Interviewer: This site on cytidylate kinase from the canis group mixes greasy helical side chains with charged ones, beside loops that offer backbone hydrogen bonds. How does a 91-residue minibinder cover the hydrophobic parts while satisfying the polar ones?

The target: MTKHCNNFVITIDGPSASGKGSLAKKLANFLDFQYLDTGKIYRIIAAIFGISAQNNLKIDSNLEEKILSLLLEDSNTISYNNEDIGKVASILARHKHIRLALLPIQRKLIYLAKPGIILDGRDTSSVVFPDADFKIFITAQTSIRAQRRFKEMLHQKKQMYKKIHQQIIERDIRDTYREFSPLLQVKDALYINASYMTKEQVFLYIKEKIKTYL

The starting binder: MEIEEIDDGRRLVVRKGEREIVLAAGPDYVNIRLTKDQGELRREAIIDLEDALYAIDVLAEVLGPDYAEAIEEMRKFAKRALKRAKEAEKQ

Backbone model:
């Protein structure tokens, strides 16, 4: 229950390229709240253990303290040796036993945050912290999200727009209809379809909606 | 398994056990939604209408062969929605 701690917890869930990360950071800055990318914990596990974590992950108090310290750092300087940490992290995040083992650590950070915290993820309102004070689900039509990701990739490597769009569709279907921690909107989440909204319009809308909770 | 078209052909509802999948056609998209009893948990993907058949093919892989009849009805639904949208553009 969030009222056991005197902080305010906001969850923002949504599919990839929905704009939830930039929204979460902008909102955290506006409210002077902490920000937690819930995916970061999987990158930390991937960096410490690599892919072998998928077979057996045991977290004692020393490891928990290390993970918490790394989560609180403003910058991540963890580098790859022979594997893409991001790729390994995405594989690890699919395993129920890994997600369950990491929940207490995420919740401990949430309880300690002051004056509040914004959780950015896919299952933050349904699994990580169902008692959050304000819940947001943000989505957009796959073409809008593909256009955003395509523009981001113009400065890195060439990919055809169609391939990016198909990857987004595939990810949406698989994330939405998987058995464990599916991407879903909980009943009490504020629903936002950002297909025809600018990032500024989304932010202003949320600012008005959350005004009465603060 | 129950398969029902409602809302003047704008929605296709597939029910199997406790699972309900609803396809809802808008002007340029298809919303594919999985709901539970009373709609308390909502799962959705908002797919561009011209890509709906591709998305249904991926869904067929995820749902498996028990849904083969439903997948064919979903394909028919998407084709009709796309045809309606193209006709509306000409007016």
């Amino acid at each position: 229950m969030t009222k056991h701690c005197n902080n305010f917890v906001i969850t923002i869930d949504g599919p990839s390229a929905s704009g939830k990360g930039s929204l979460a950071k902008k909102l955290a800055n506006f409210l002077d709240f902490q920000y937690l990318d819930t995916g970061k914990i999987y990158r930390i596990i991937a960096a410490i253990f690599g892919i072998s974590a998928q077979n057996n992950l045991k977290i004692d108090s020393n490891l928990e303290e290390k993970i918490l310290s790394l989560l609180l750092e403003d910058s991540n300087t963890i580098s790859y040796n022979n594997e893409d940490i991001g790729k390994v992290a995405s594989i690890l995040a699919r395993h129920k036993h890994i997600r369950l083992a990491l929940l207490p650590i995420q919740r401990k950070l949430i309880y300690l945050a002051k004056p509040g915290i914004i959780l950015d993820g896919r299952d933050t309102s349904s699994v990580v912290f169902p008692d959050a004070d304000f819940k947001i689900f943000i989505t957009a039509q796959t073409s809008i999200r593909a256009q955003r990701r395509f523009k981001e990739m113009l400065h890195q490597k060439k990919q055809m727009y169609k391939k990016i769009h198909q990857q987004i569709i595939e990810r949406d279907i698989r994330d939405t209809y998987r058995e464990f921690s599916p991407l879903l909107q909980v009943k009490d989440a504020l629903y936002i379809n950002a297909s025809y909204m600018t990032k500024e319009q989304v932010f202003l809308y949320i600012k008005e909606k959350i005004k009465t909770y603060l | 398994m129950e398969i029902e078209e409602i809302d003047d052909g704008r929605r296709l509802v597939v029910r199997k056990g406790e699972r309900e999948i609803v396809l809802a056609a808008g002007p340029d998209y298809v919303n594919i939604r999985l709901t539970k009893d009373q709609g308390e948990l909502r799962r959705e993907a908002i797919i561009d209408l011209e890509d709906a058949l591709y998305a249904i093919d991926v869904l067929a892989e995820v749902l498996g062969p028990d849904y083969a009849e439903a997948i064919e009805e979903m394909r028919k639904f998407a084709k009709r929605a796309l045809k309606r949208a193209k006709e509306a553009e000409k007016q």

Designer: It begins with its first helix against target I169, I173 and Y177, and its fifth strand running past target Q141 and Q185. All structures and binding effects here, however plausible, are computed rather than measured.

Interviewer: What does R42->T do in that fifth strand?

Designer: It ranks worse than the start. Binder R42 pairs its backbone with target Q185 and also rests against that residue. Threonine could keep the backbone bond, but the variant has no reliable pose, so the cause is unclear.

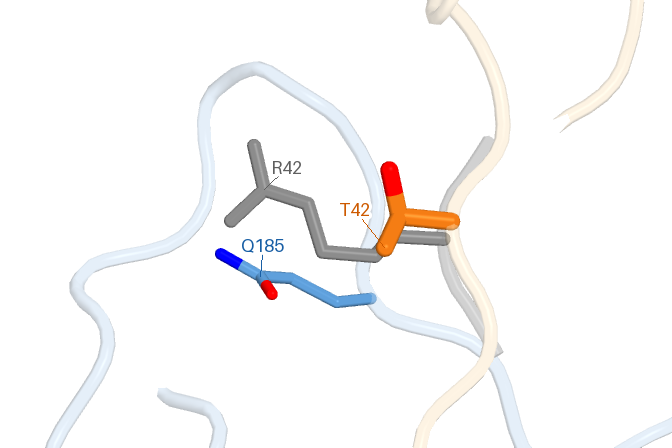
R42->T beside target Q185, with the old side chain gray, the new one orange and target residues blue. Dashes in these pictures mark polar contacts in a single prediction; a bond that most other predictions lack is treated as absent in the text.

Interviewer: And Y29->K/D48->R, in the fourth and fifth strands?

Designer: The predicted effect is negative. Binder Y29 only grazes target Q141, whereas D48 hydrogen-bonds to target Q141, T142 and S143. A long, positive arginine probably cannot replace a compact hydrogen-bond acceptor there, though the new contacts are uncertain and either edit may matter.

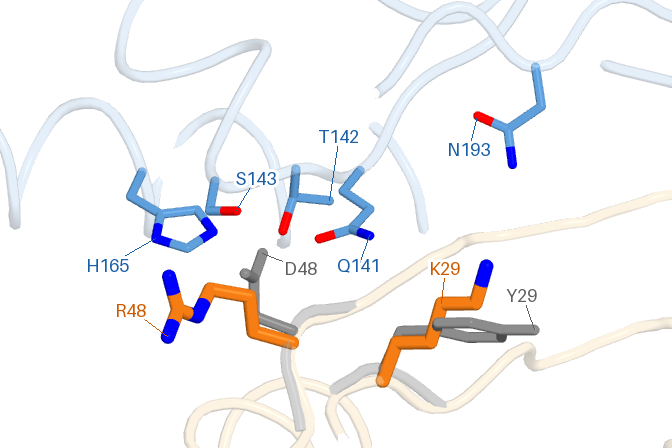
Y29->K/D48->R near target Q141, T142, S143 and H165.

Interviewer: What about D48->S/Y54->F?

Designer: It ranks far worse, with no dependable placement. Serine may be too short for the bonds D48 makes. On the binder helix, Y54 lies against target Q166, I169 and E170 and hydrogen-bonds to E170; phenylalanine keeps the ring but lacks the hydroxyl.

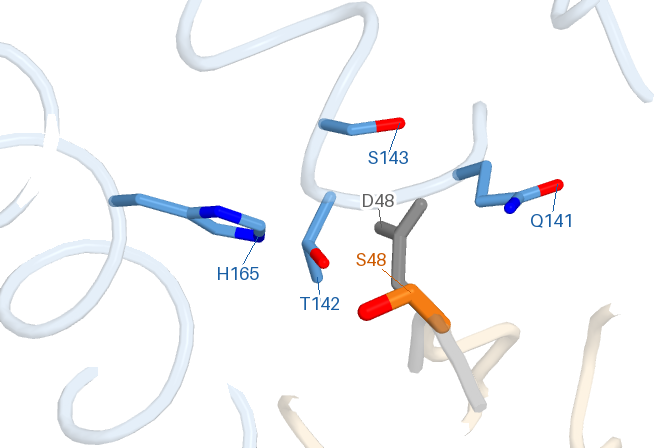
D48->S, laid onto the earlier design's pose, with target Q141, T142, S143 and H165.

Interviewer: How does R43->M/Y54->L fare?

Designer: It underperforms badly in silico. Binder R43, in the fifth strand, hydrogen-bonds to the backbone of target T176 and R178, which methionine's side chain cannot imitate. Leucine gives up the ring and hydroxyl of Y54. Either loss could contribute, but the new pose is unresolved.

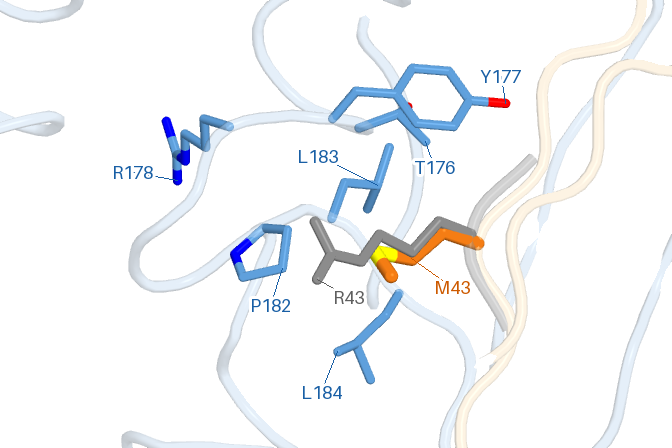
R43->M near target T176, R178 and P182.

Interviewer: And R33->T/A55->F?

Designer: That is predicted to weaken binding greatly. Binder R33, in the fourth strand, just brushes target Y177, as helical A55 does target I169 and I173. Phenylalanine might crowd the helices apart, although there is no trustworthy pose to support that.

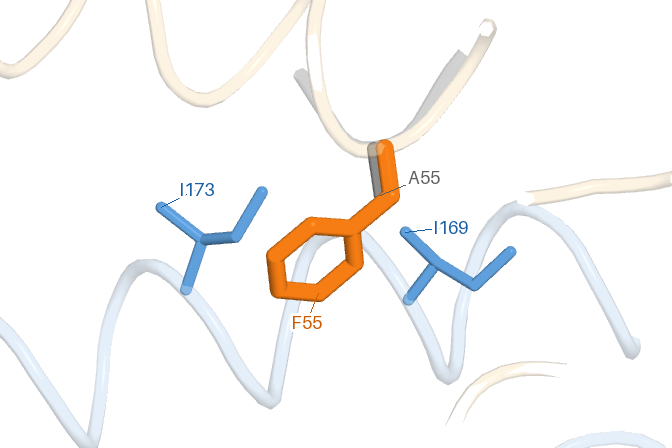
A55->F beside target I169 and I173.

Interviewer: What happens with L34->Y/R43->F?

Designer: It ranks far worse, so the start remains the current lead. Binder L34, in the fourth strand, sits against target Y177, where tyrosine may be too bulky. Phenylalanine cannot make the side-chain hydrogen bonds of R43. Neither new ring can be placed reliably.

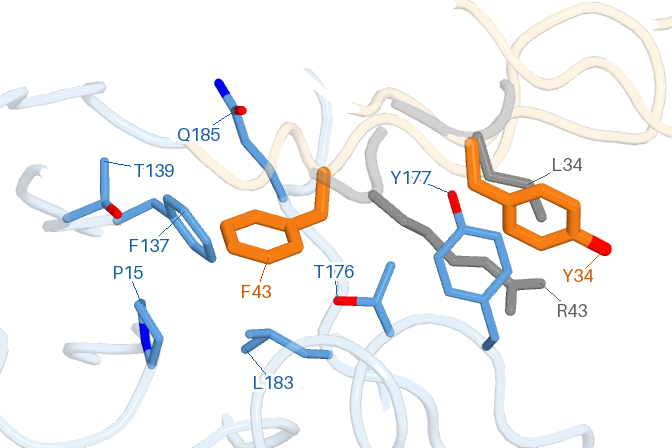
L34->Y/R43->F among target P15, F137, T176 and Y177.

Interviewer: And I6->L/I47->Y?

Designer: It ranks far better and becomes the current lead. Binder position 6, in the first strand, makes no lasting target contact either way. Y47, in the fifth, leans on target I169 as isoleucine does, but the pose shifts. Binder R19 now hydrogen-bonds to the backbone of target Y177, binder I21 meets Y177, and binder L34 reaches target T176.

Hydrogen bonds from binder D28, I32 and R43 to target Q141, Y177 and T176, respectively, disappear. The larger ring may encourage a better seating, but the edits come together, and both carry forward.

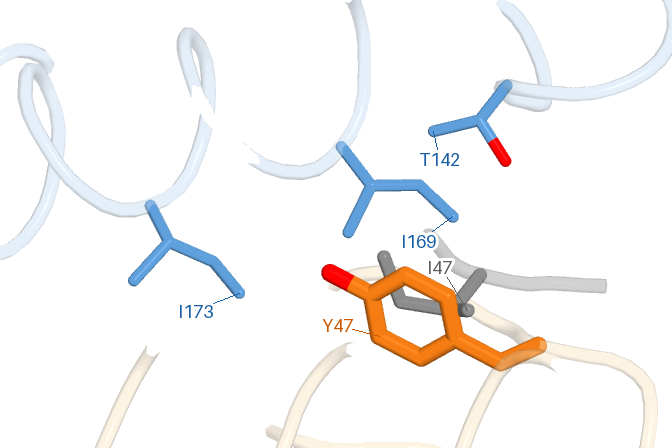
I47->Y with target T142, I169 and I173.

Interviewer: What does K36->Q/L41->M do?

Designer: Its predicted effect is strongly negative. Binder K36 and L41, on neighboring strands, both touch target L184, and L41 also covers V186. Lysine's hydrocarbon stem and branched leucine may fit this greasy loop better than their replacements, whose contacts are uncertain.

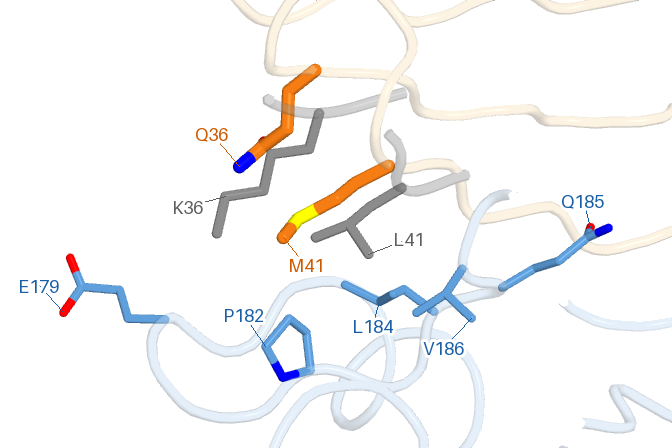
K36->Q/L41->M near target L184, Q185 and V186.

Interviewer: How about R43->Y alone?

Designer: It ranks far worse than the current lead. In the shifted pose, binder R43 lies against target F137, T176 and L184 and forms a salt bridge with D172, despite the target's positive R145 nearby. Tyrosine yields no convincing pose, suggesting that this spot needs arginine's charge, flexible reach or both.

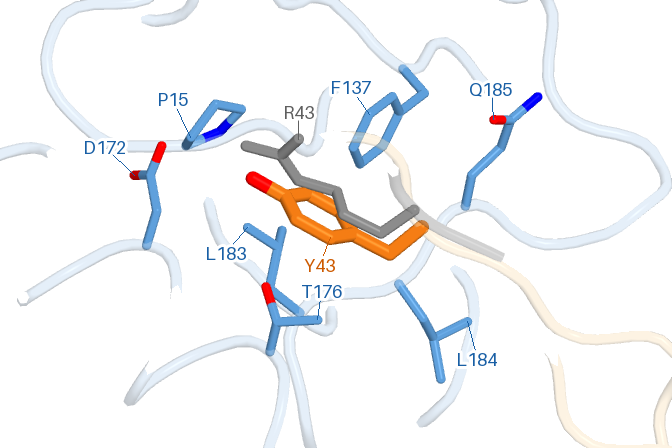
R43->Y among target F137, D172, T176 and L184.

Interviewer: And I46->F/V62->I?

Designer: The pair is predicted to weaken binding sharply. Binder I46, in the fifth strand, has no persistent target contact, while helical V62 nestles against target I173 and R174. An extra carbon might overfill that space, but with no clear pose, phenylalanine could also be responsible.

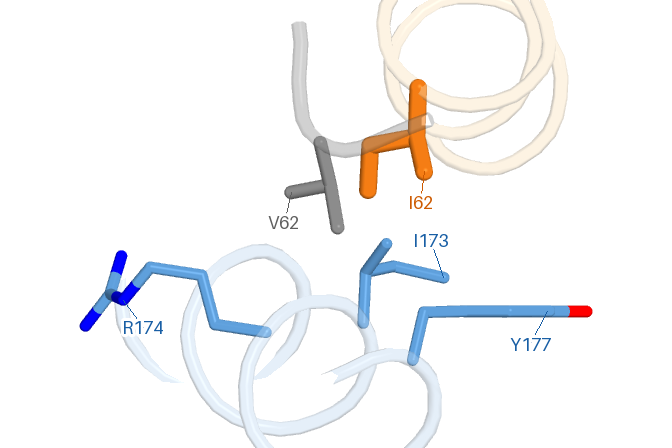
V62->I beside target I173, R174 and Y177.

Interviewer: What about I46->E?

Designer: It outperforms the current lead in silico and is kept. Where isoleucine has no regular partner, glutamate lightly touches target Q141. A polar side chain may suit this edge of the interface, though so faint a contact hardly explains the gain.

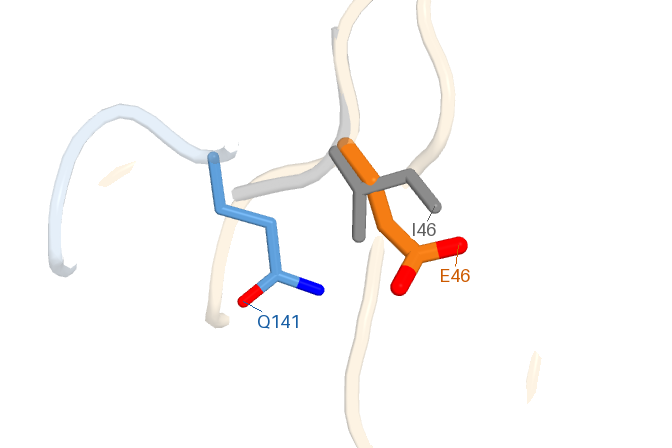
I46->E beside target Q141.

Interviewer: How does R42->T/A45->V fare?

Designer: It ranks better, and both edits join the current lead. Binder T42 keeps the backbone bond to target Q185. V45 just reaches target T142, where alanine has no lasting contact, and binder R43 loses its contact with target L183.

Both new residues are beta-branched, which may steady the fifth strand. Yet R42->T alone ranks worse in the starting design, so the gain could come from V45 or depend on the intervening edits.

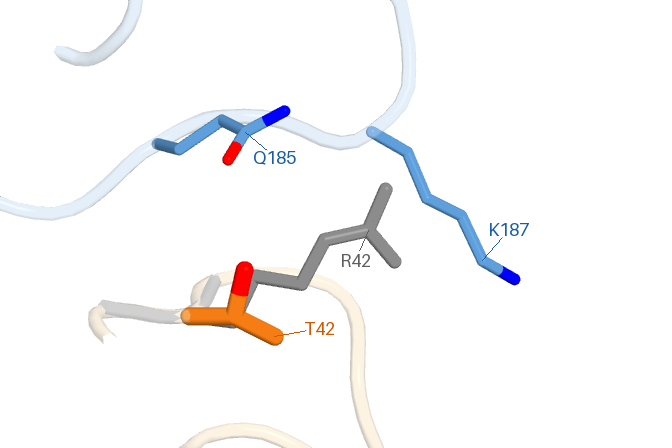
R42->T with target Q185 and K187.

Interviewer: And R19->D/Y54->F?

Designer: It underperforms by a wide margin in silico. In the binder's third strand, D19 loses the hydrogen bond that arginine makes to the backbone of target Y177, and binder L34 slips off target T176. F54 still covers target Q166 and I169. That points toward position 19, without clearing the missing hydroxyl.

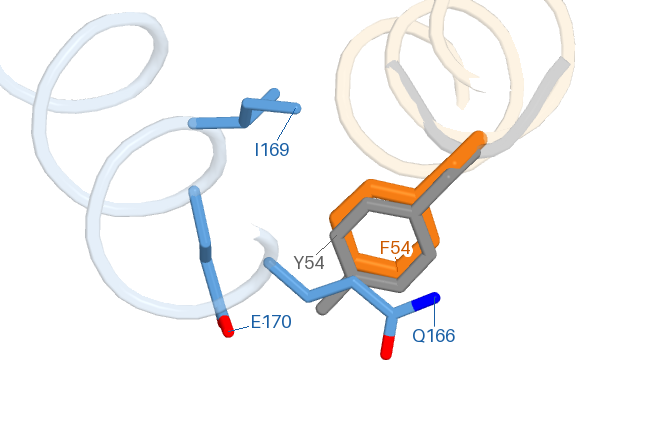
Y54->F beside target Q166, I169 and E170.

Interviewer: What does L34->I/R43->V do?

Designer: It ranks far worse. Binder L34 now touches target T176, Y177 and L184. Binder R43 reaches target P15 and F137, hydrogen-bonds to T139 and T176, and pairs with D172. Short, neutral valine probably cannot do that job, and isoleucine's different branching may add to the cost. The new arrangement is uncertain.

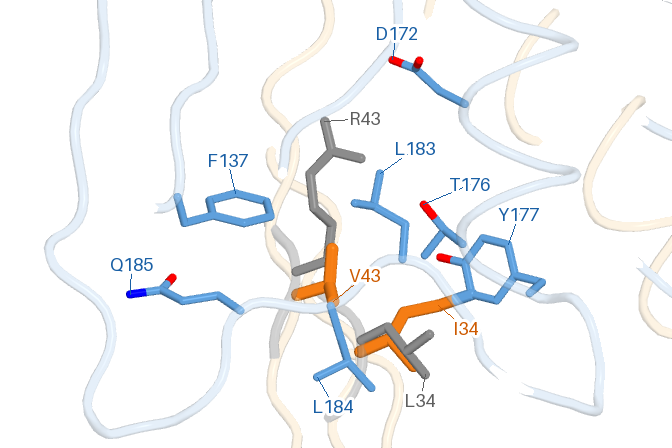
L34->I/R43->V among target F137, D172, T176, Y177 and L184.

Interviewer: And R19->W/Y54->P?

Designer: The predicted effect is strongly negative, and no credible pose emerges. Tryptophan may not reproduce the bond from binder R19 to target Y177. Proline removes the ring lying on target Q166 and I169 and, lacking a backbone NH, may distort the binder helix.

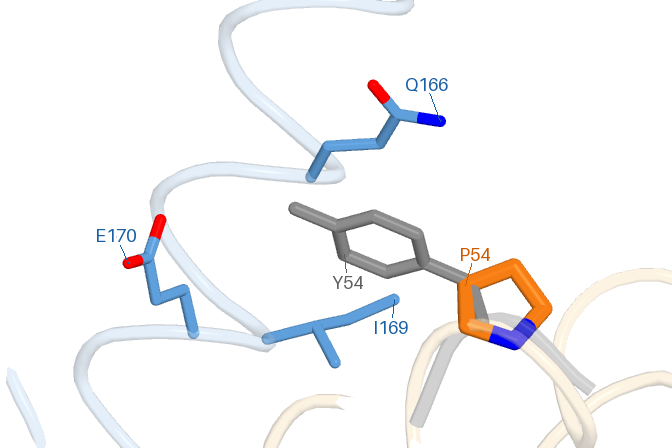
Y54->P, laid onto the earlier design's pose, with target Q166, I169 and E170.

Interviewer: Which design is best overall?

Designer: The one carrying I6->L/R42->T/A45->V/I46->E/I47->Y. It ranks far better than the start, and its interface is predicted with confidence.

Its sequence: MEIEELDDGRRLVVRKGEREIVLAAGPDYVNIRLTKDQGELTREVEYDLEDALYAIDVLAEVLGPDYAEAIEEMRKFAKRALKRAKEAEKQ

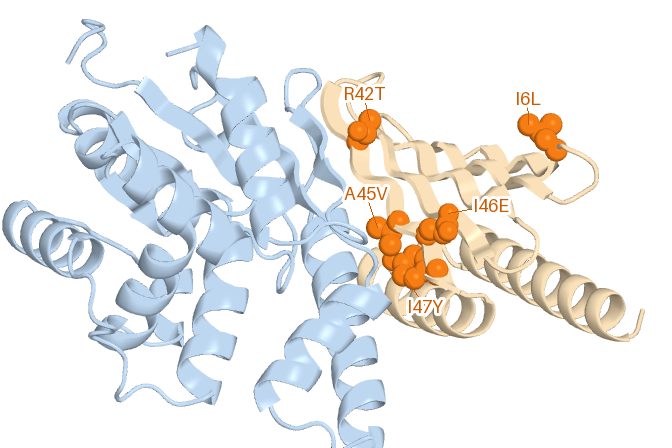
The whole final complex, with the target pale blue, the binder pale orange and side chains that differ from the start as orange spheres.

Interviewer: So what does this target want from a binder?

Designer: The predictions favor hydrophobic cover along the target helix: binder Y47 and Y54 on target I169, aliphatic V58, L59 and V62 around target I173, and I21, L34 and L63 around target Y177. Binder K36 and L41 extend that cover to target L184.

They also favor well-placed polar groups. Arginine at binder position 43, reaching target D172, has the most direct support. Binder R19 bonds to the backbone of target Y177, while binder E40 and E61 pair with target K187 and R174. The fifth strand keeps its backbone bond to target Q185, with glutamate preferred to isoleucine at 46.

They argue against aromatic or aliphatic replacements for binder R43. More tentatively, since those edits come in pairs, they disfavor extra bulk at binder positions 55 and 62, and replacing R19, L34, K36, L41 or Y54.